Researcher: The target is the phage transcriptional regulator AlpA from Desulfovibrionales: MSITLPETGFVRLPQVLQIIPVCKAAWWKGIVEGRYPKGVKLAPRTTAWRVEDIRALIDRLSNEGGA

The starting nanobody, numbered sequentially rather than by an antibody scheme, is: QVQLQESGGGLVQAGGSLRLSCAASGSIDGPYVRGWYRQAPGKEREFVAGIDDDGDTLYADSVKGRFTISRDNAKNTVYLQMNSLKPEDTAVYYCAVIPLVYDARDTGGREGKDYWGQGTQVTVSS

Structure prediction before any mutation:
């Protein structure tokens, strides 16, 4: 495991997709289906995901797969 | 802030085609998906097809290869071309705008607000 999620703050889409290795289309599909968290618009051209939301997703995926 | 109007629904025989249209008024900032959901009687609303700001398309597995989503940005309109229709496709089809992000200062909450049309009925007879 060489990919590190910051303890707090925000990550942009390239980092999200390194951590949750799906293609961009699958990521958007997860959002529209309600399985993945929506992003946060921090500024007009700055979209990111809260680290807490990505961590919660990782926890859900880990617990569903093996409790 | 966004109002959606569907059109193009109706009755069609199995194997036939329909084209749905969804005109939008108003605007939202940031990335979003425009698309279609459907709901058959007694069932949950399900995603059908969507198109994002970059023009990338998304399809439910049940409609891949039969349905095509497209848009005309000048008219602020999204289309769903439905070919090879089956009785299982019978449902009320809802146009939607689903923001993929929310503004950190948005008073509408963390999830942002999804926008929905009133629905158009599609009925496929055998």

Modeller: All structures and binding effects here are computed, not measured.

Researcher: If L100F in CDR3 were the only difference from the starting sequence, would binding remain the same?

Modeller: No, it is predicted to decrease. Binder Leu100 rests against the target's helix residues Trp28 and Ile31 and forms a backbone hydrogen bond with target Gly39. With phenylalanine, no reliable pose emerges, so a poor fit for the ring is only an inference. Leucine stays.

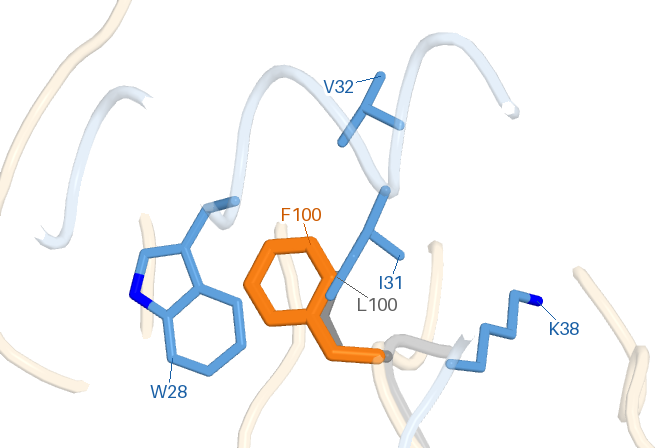
L100F beside target Trp28, Ile31, Val32 and Lys38, with the old side chain gray, the new one orange and target residues blue. These views use one predicted model apiece and draw its polar contacts as dashes; the text goes by what most predictions agree on, which may be fewer bonds.

Researcher: Is the V101A variant, also in CDR3, going to bind the target worse?

Modeller: No, it is predicted to bind far better. Valine touches target Gly39 and Thr47, while alanine lies against Gly39 and Val40. The smaller side chain may let the loop settle along that target strand. This variant becomes the parent sequence, on which new swaps are made.

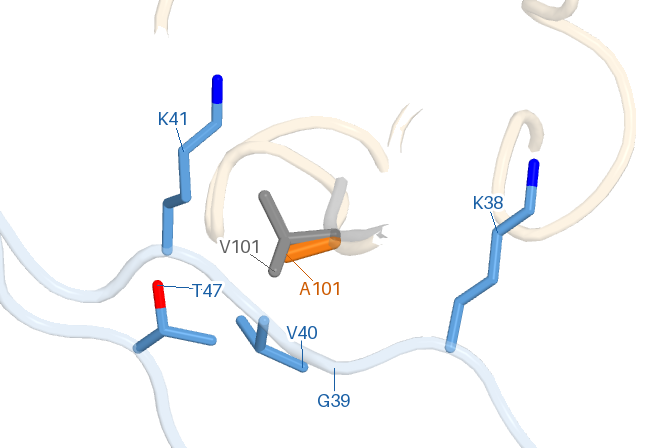
V101A with target Gly39, Val40 and Thr47.

Researcher: How would you describe the impact of the CDR3 swap E111D on binding?

Modeller: Negligible, by the prediction. Binder Glu111 only grazes target Lys38, and the shorter aspartate makes no lasting contact, so there seems little to lose. Binder Arg110 gains packing against target Arg50, without evident benefit. The parent sequence stands.

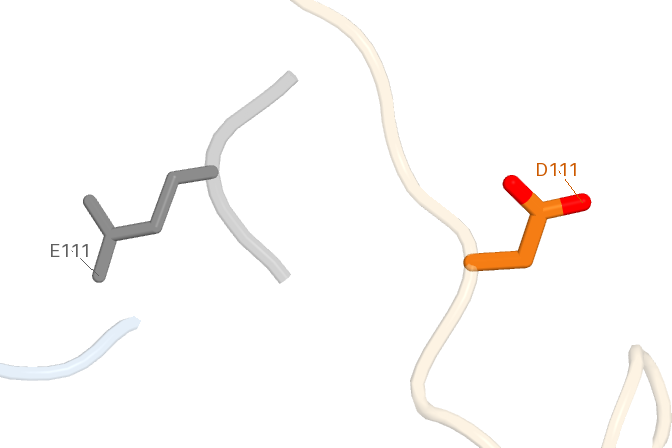
E111D, with the old binder laid onto the new pose and no target residue near enough to draw.

Researcher: Would D54Y/R110Y, in CDR2 and CDR3, be preferred over the parent sequence for engaging the target?

Modeller: No, the parent sequence is predicted to bind better and is kept. Binder Asp54 forms a salt bridge with target Lys24, and binder Arg110 another with target Asp53. Tyr54 merely brushes that lysine, and Tyr110 finds no stable partner. Losing the charge pairs plausibly hurts, even though binder Ala101 gains contact with target Lys41, but the two swaps cannot be judged separately.

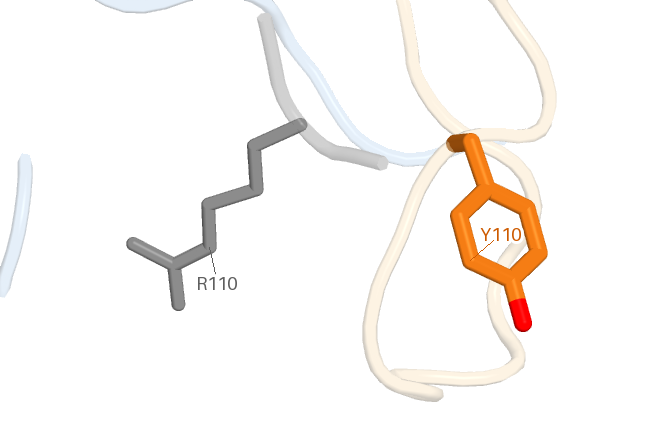
R110Y, with the old binder laid onto the new pose and no target residue near enough to draw.

Researcher: If we make P31L/P99A, in CDR1 and CDR3, do we lose affinity?

Modeller: No, we gain predicted affinity. Binder Pro31 touches target Thr47, whereas leucine reaches target Trp28, a good partner for a nonpolar side chain. Binder position 99 keeps its backbone hydrogen bond to target Lys38. The gain could reflect the new packing or loops freed from proline's constraints, and neither swap can claim it alone. Both enter the parent sequence.

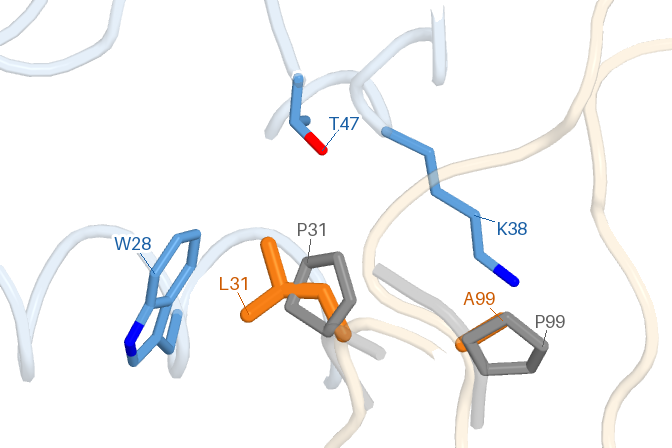
P31L/P99A with target Trp28, Lys38 and Thr47.

Researcher: On this new parent sequence, does E111D weaken or strengthen the grip on the target?

Modeller: Neither, the modelled grip is essentially unchanged. Binder Glu111 has a backbone hydrogen bond to target Lys38, which aspartate hardly touches. That bond appears to contribute little here, and the swap is not adopted.

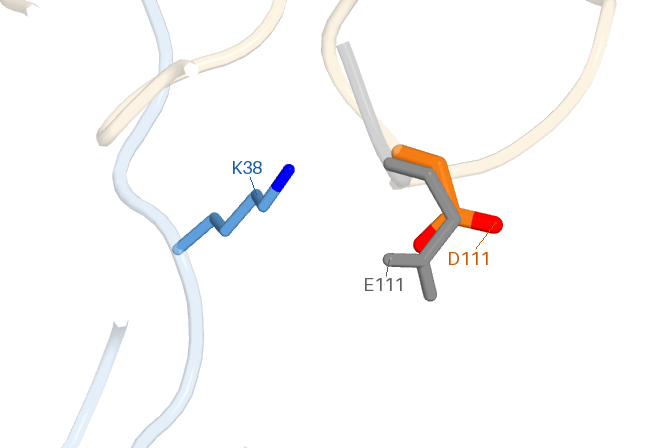
E111D with target Lys38.

Researcher: If L100T/R110K in CDR3 were the only difference from the parent sequence, would binding remain the same?

Modeller: No, predicted binding drops sharply. Threonine retains leucine's contacts with target Trp28, Ile31 and Gly39, though it offers less nonpolar surface. Lysine keeps arginine's charge but loses its salt bridge to target Asp53 and its packing against target Arg50. Binder Leu31 also leaves target Trp28, binder Tyr102 stops packing against target Gly39, and binder Glu111 loses its bond to target Lys38. Either swap could drive this wider loosening, and both are dropped.

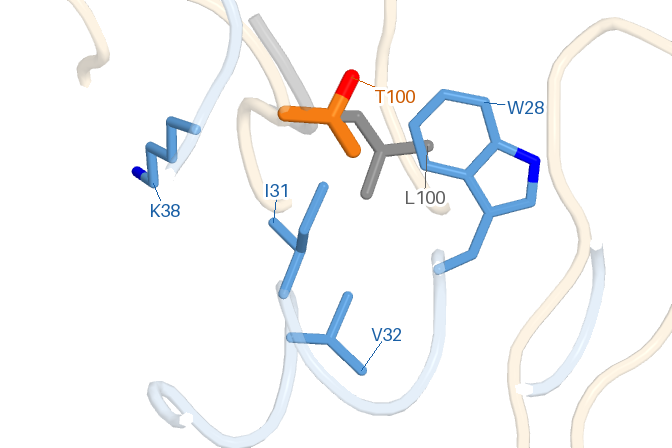
L100T with target Trp28, Ile31, Val32 and Lys38.

Researcher: Is the L100E variant going to bind the target worse?

Modeller: Yes, far worse in the prediction, and its pose is uncertain. Leucine sits against the hydrophobic side chains of target Trp28 and Ile31. A carboxylate there would presumably shed water with little in return. The parent sequence keeps Leu100.

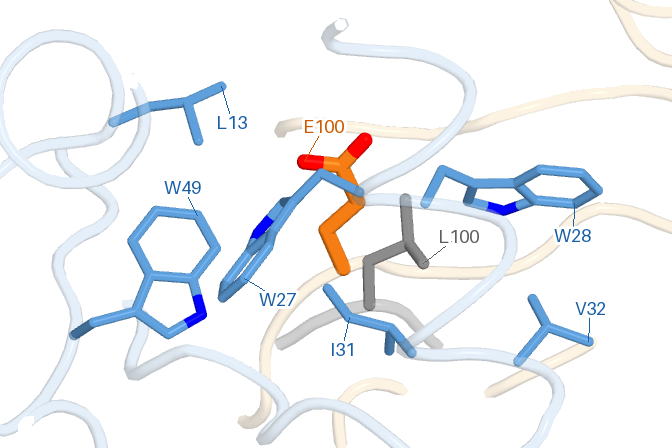
L100E with target residues including Trp27, Trp28, Ile31 and Trp49.

Researcher: How would you describe the impact of V33T, in CDR1, on binding?

Modeller: Negative, according to the prediction. Binder Val33 nestles against Val32 on the target's helix, while threonine scarcely reaches it. The two are similar in shape, so trading a methyl for a hydroxyl probably spoils a small hydrophobic contact. Valine stays.

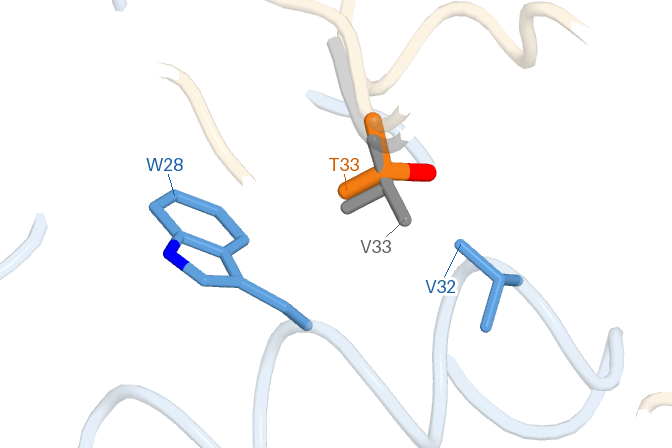
V33T with target Trp28 and Val32.

Researcher: Would L31R/Y102F, in CDR1 and CDR3, be preferred over the parent sequence?

Modeller: No, the parent sequence is expected to bind far better. Arginine still lies against target Trp28 but brings a positive charge near target Lys24. Phenylalanine keeps the backbone bonds to target Gly39 and Lys41, but lacks tyrosine's hydroxyl and loses the hydrogen bond to target Arg50. Its packing shifts from target Gly39 and Val40 to Lys38, and binder Glu111 loses its bond to that lysine. Both swaps could contribute, and neither is kept.

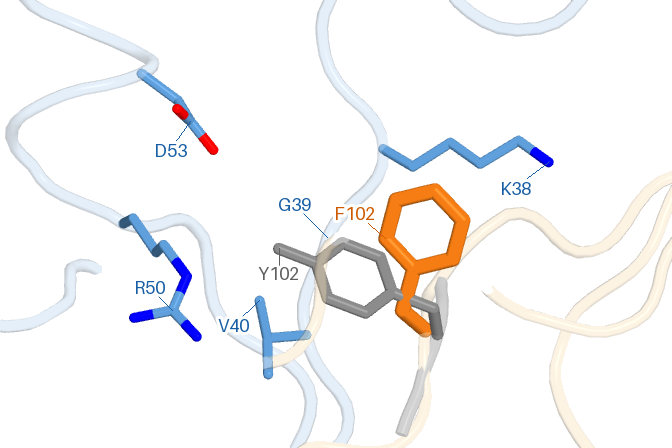
Y102F with target Lys38, Gly39, Val40 and Arg50.

Researcher: If we make D114N in CDR3, do we lose affinity?

Modeller: No, computed affinity rises. Binder Asp114 forms a salt bridge with target Lys38, while asparagine only skims it, so the contacts do not explain the gain. Perhaps partly burying a negative charge here costs more than the bridge repays. Asn114 joins the parent sequence.

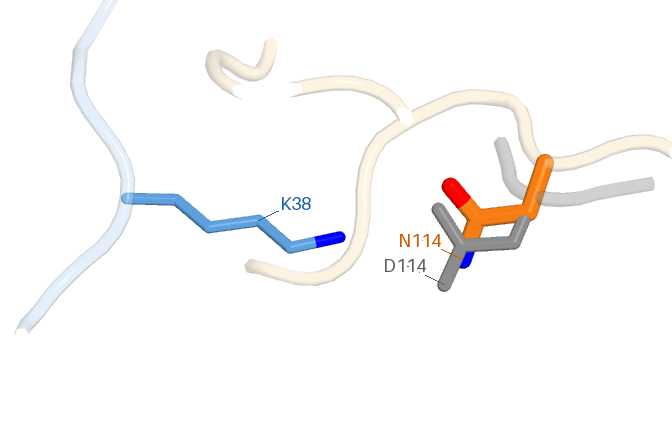
D114N with target Lys38.

Researcher: Does Y102L weaken or strengthen the binder's grip?

Modeller: It greatly weakens the predicted grip. Leucine preserves the backbone bonds to target Gly39 and Lys41 and the contact with Lys38. It gives up tyrosine's packing against target Gly39 and Val40 and the hydrogen bond to Arg50. This single swap suggests that backbone pairing needs support from the side chain, so Tyr102 stays.

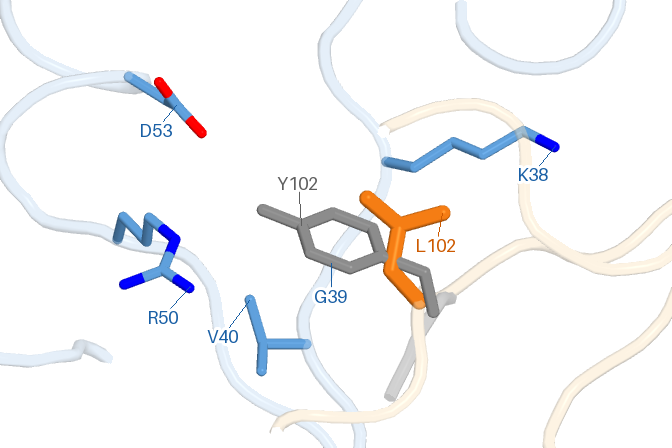
Y102L with target Lys38, Gly39, Val40 and Arg50.

Researcher: With binder Asn114 in place, how would you describe the impact of E111D?

Modeller: Negligible again, as modelled. Aspartate keeps the backbone bond to target Lys38 but loses glutamate's salt bridge to it, and binder Asp56 loses its bridge to target Lys24. Binder Asn114 gains a hydrogen bond to target Lys38, which may compensate. This round leaves the parent sequence unchanged.

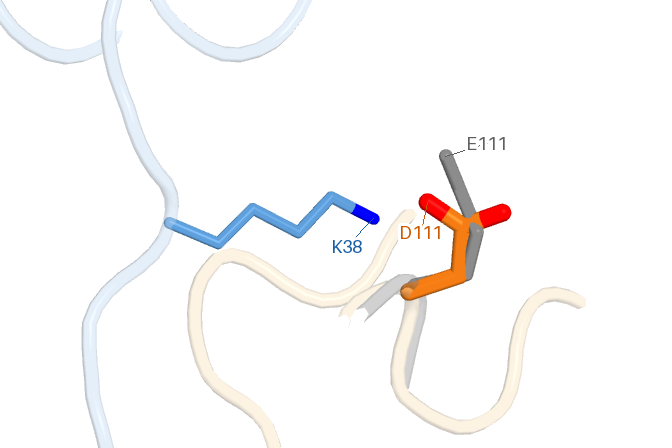
E111D beside target Lys38.

Researcher: Would the A101V variant be preferred over the parent sequence for engaging the target?

Modeller: No, the parent sequence is predicted to bind better. Restoring valine trades contact with target Val40 for Thr47. Binder Leu31 loses its own contact with that threonine, and binder Asp56 its bridge to target Lys24. As in the second round, a small side chain seems to suit this strand, and alanine stays.

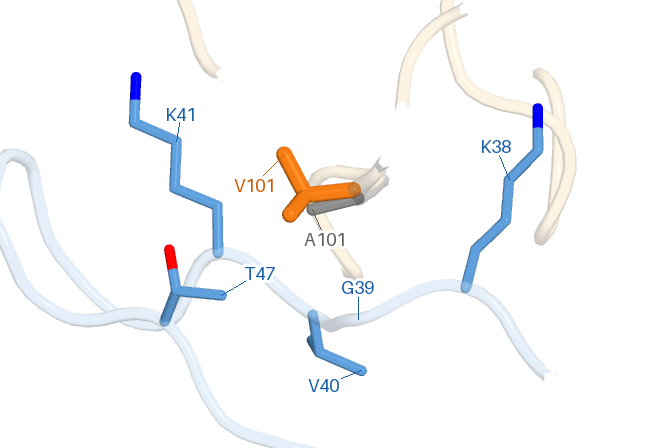
A101V with target Gly39, Val40 and Thr47.

Researcher: If we make A99V, do we lose affinity?

Modeller: Yes, predicted affinity falls steeply. The backbone bond to target Lys38 survives, but binder Phe47 leaves target Glu33, and binder Asp56 and Asp61 lose their salt bridges to target Lys24 and Lys29. Binder Leu58 does gain contact with target Lys29. Valine's branched side chain may shift how the whole binder sits, so Ala99 is retained.

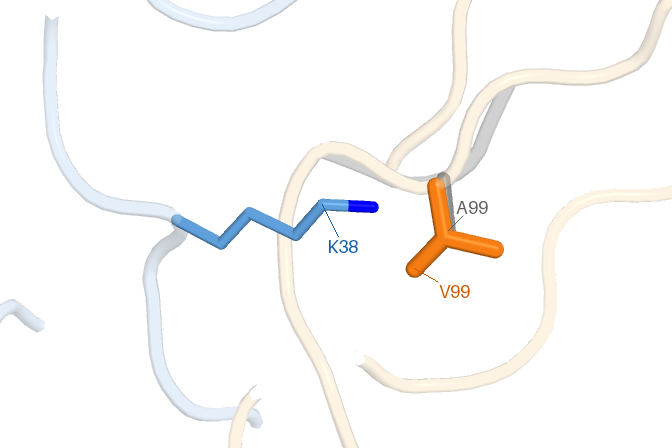
A99V with target Lys38.

Researcher: Does N114E weaken or strengthen the grip on the target?

Modeller: It weakens the modelled grip. Glutamate makes a salt bridge with target Lys38, which asparagine hardly contacts. Both acidic residues tried here form that bridge yet fare worse than asparagine, suggesting that the charge has a cost the contacts do not reveal. Asn114 stays.

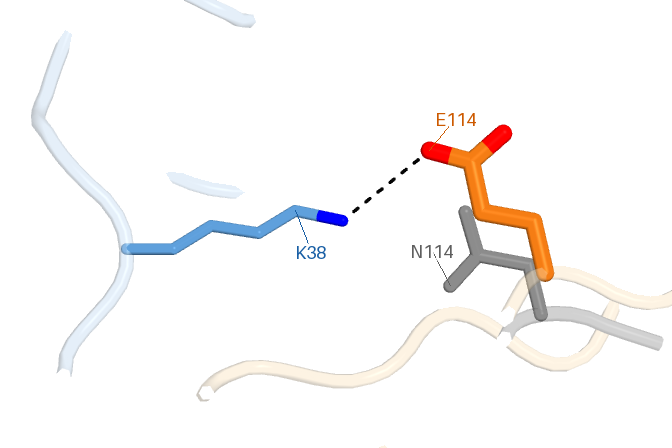
N114E with target Lys38.

Researcher: Which design comes out best overall?

Modeller: The one carrying P31L/P99A/V101A/D114N, which has a confidently modelled interface and is predicted to bind far better than the start: QVQLQESGGGLVQAGGSLRLSCAASGSIDGLYVRGWYRQAPGKEREFVAGIDDDGDTLYADSVKGRFTISRDNAKNTVYLQMNSLKPEDTAVYYCAVIALAYDARDTGGREGKNYWGQGTQVTVSS

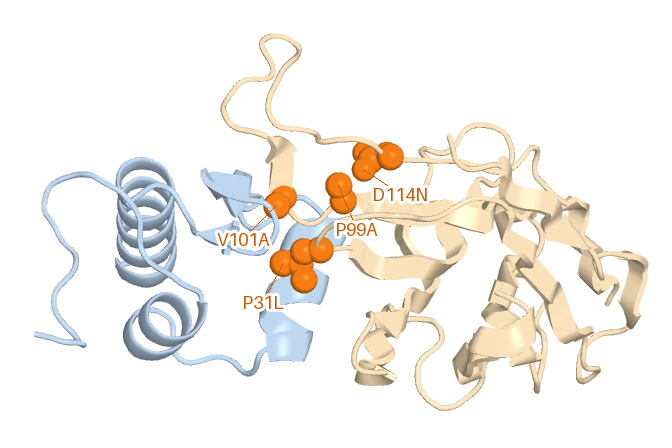
The whole final complex, with the target pale blue, the binder pale orange and the side chains that differ from the start as orange spheres.

Researcher: What does this target want from a binder?

Modeller: The predictions favor nonpolar cover for the target's helix at Trp28, Ile31 and Val32, supplied by binder Leu31, Val33, Phe47, Ile98 and Leu100. Along the target strand from Gly39 to Lys41, they favor backbone pairing with CDR3, a small alanine at binder position 101, and a tyrosine at 102 that also reaches target Arg50. Alanine suits binder position 99 too. Around this core, binder Asp54 and Asp56 pair with target Lys24, binder Asp61 with target Lys29, and binder Arg110 with target Asp53, though no round isolates these bridges.

On the binder, the predictions disfavor phenylalanine or glutamate at 100, polar threonine at 33, branched valine at 99 or 101, and leucine at 102. They accept either acidic residue at 111, but prefer neutral asparagine at 114, even though an acid there can form a salt bridge.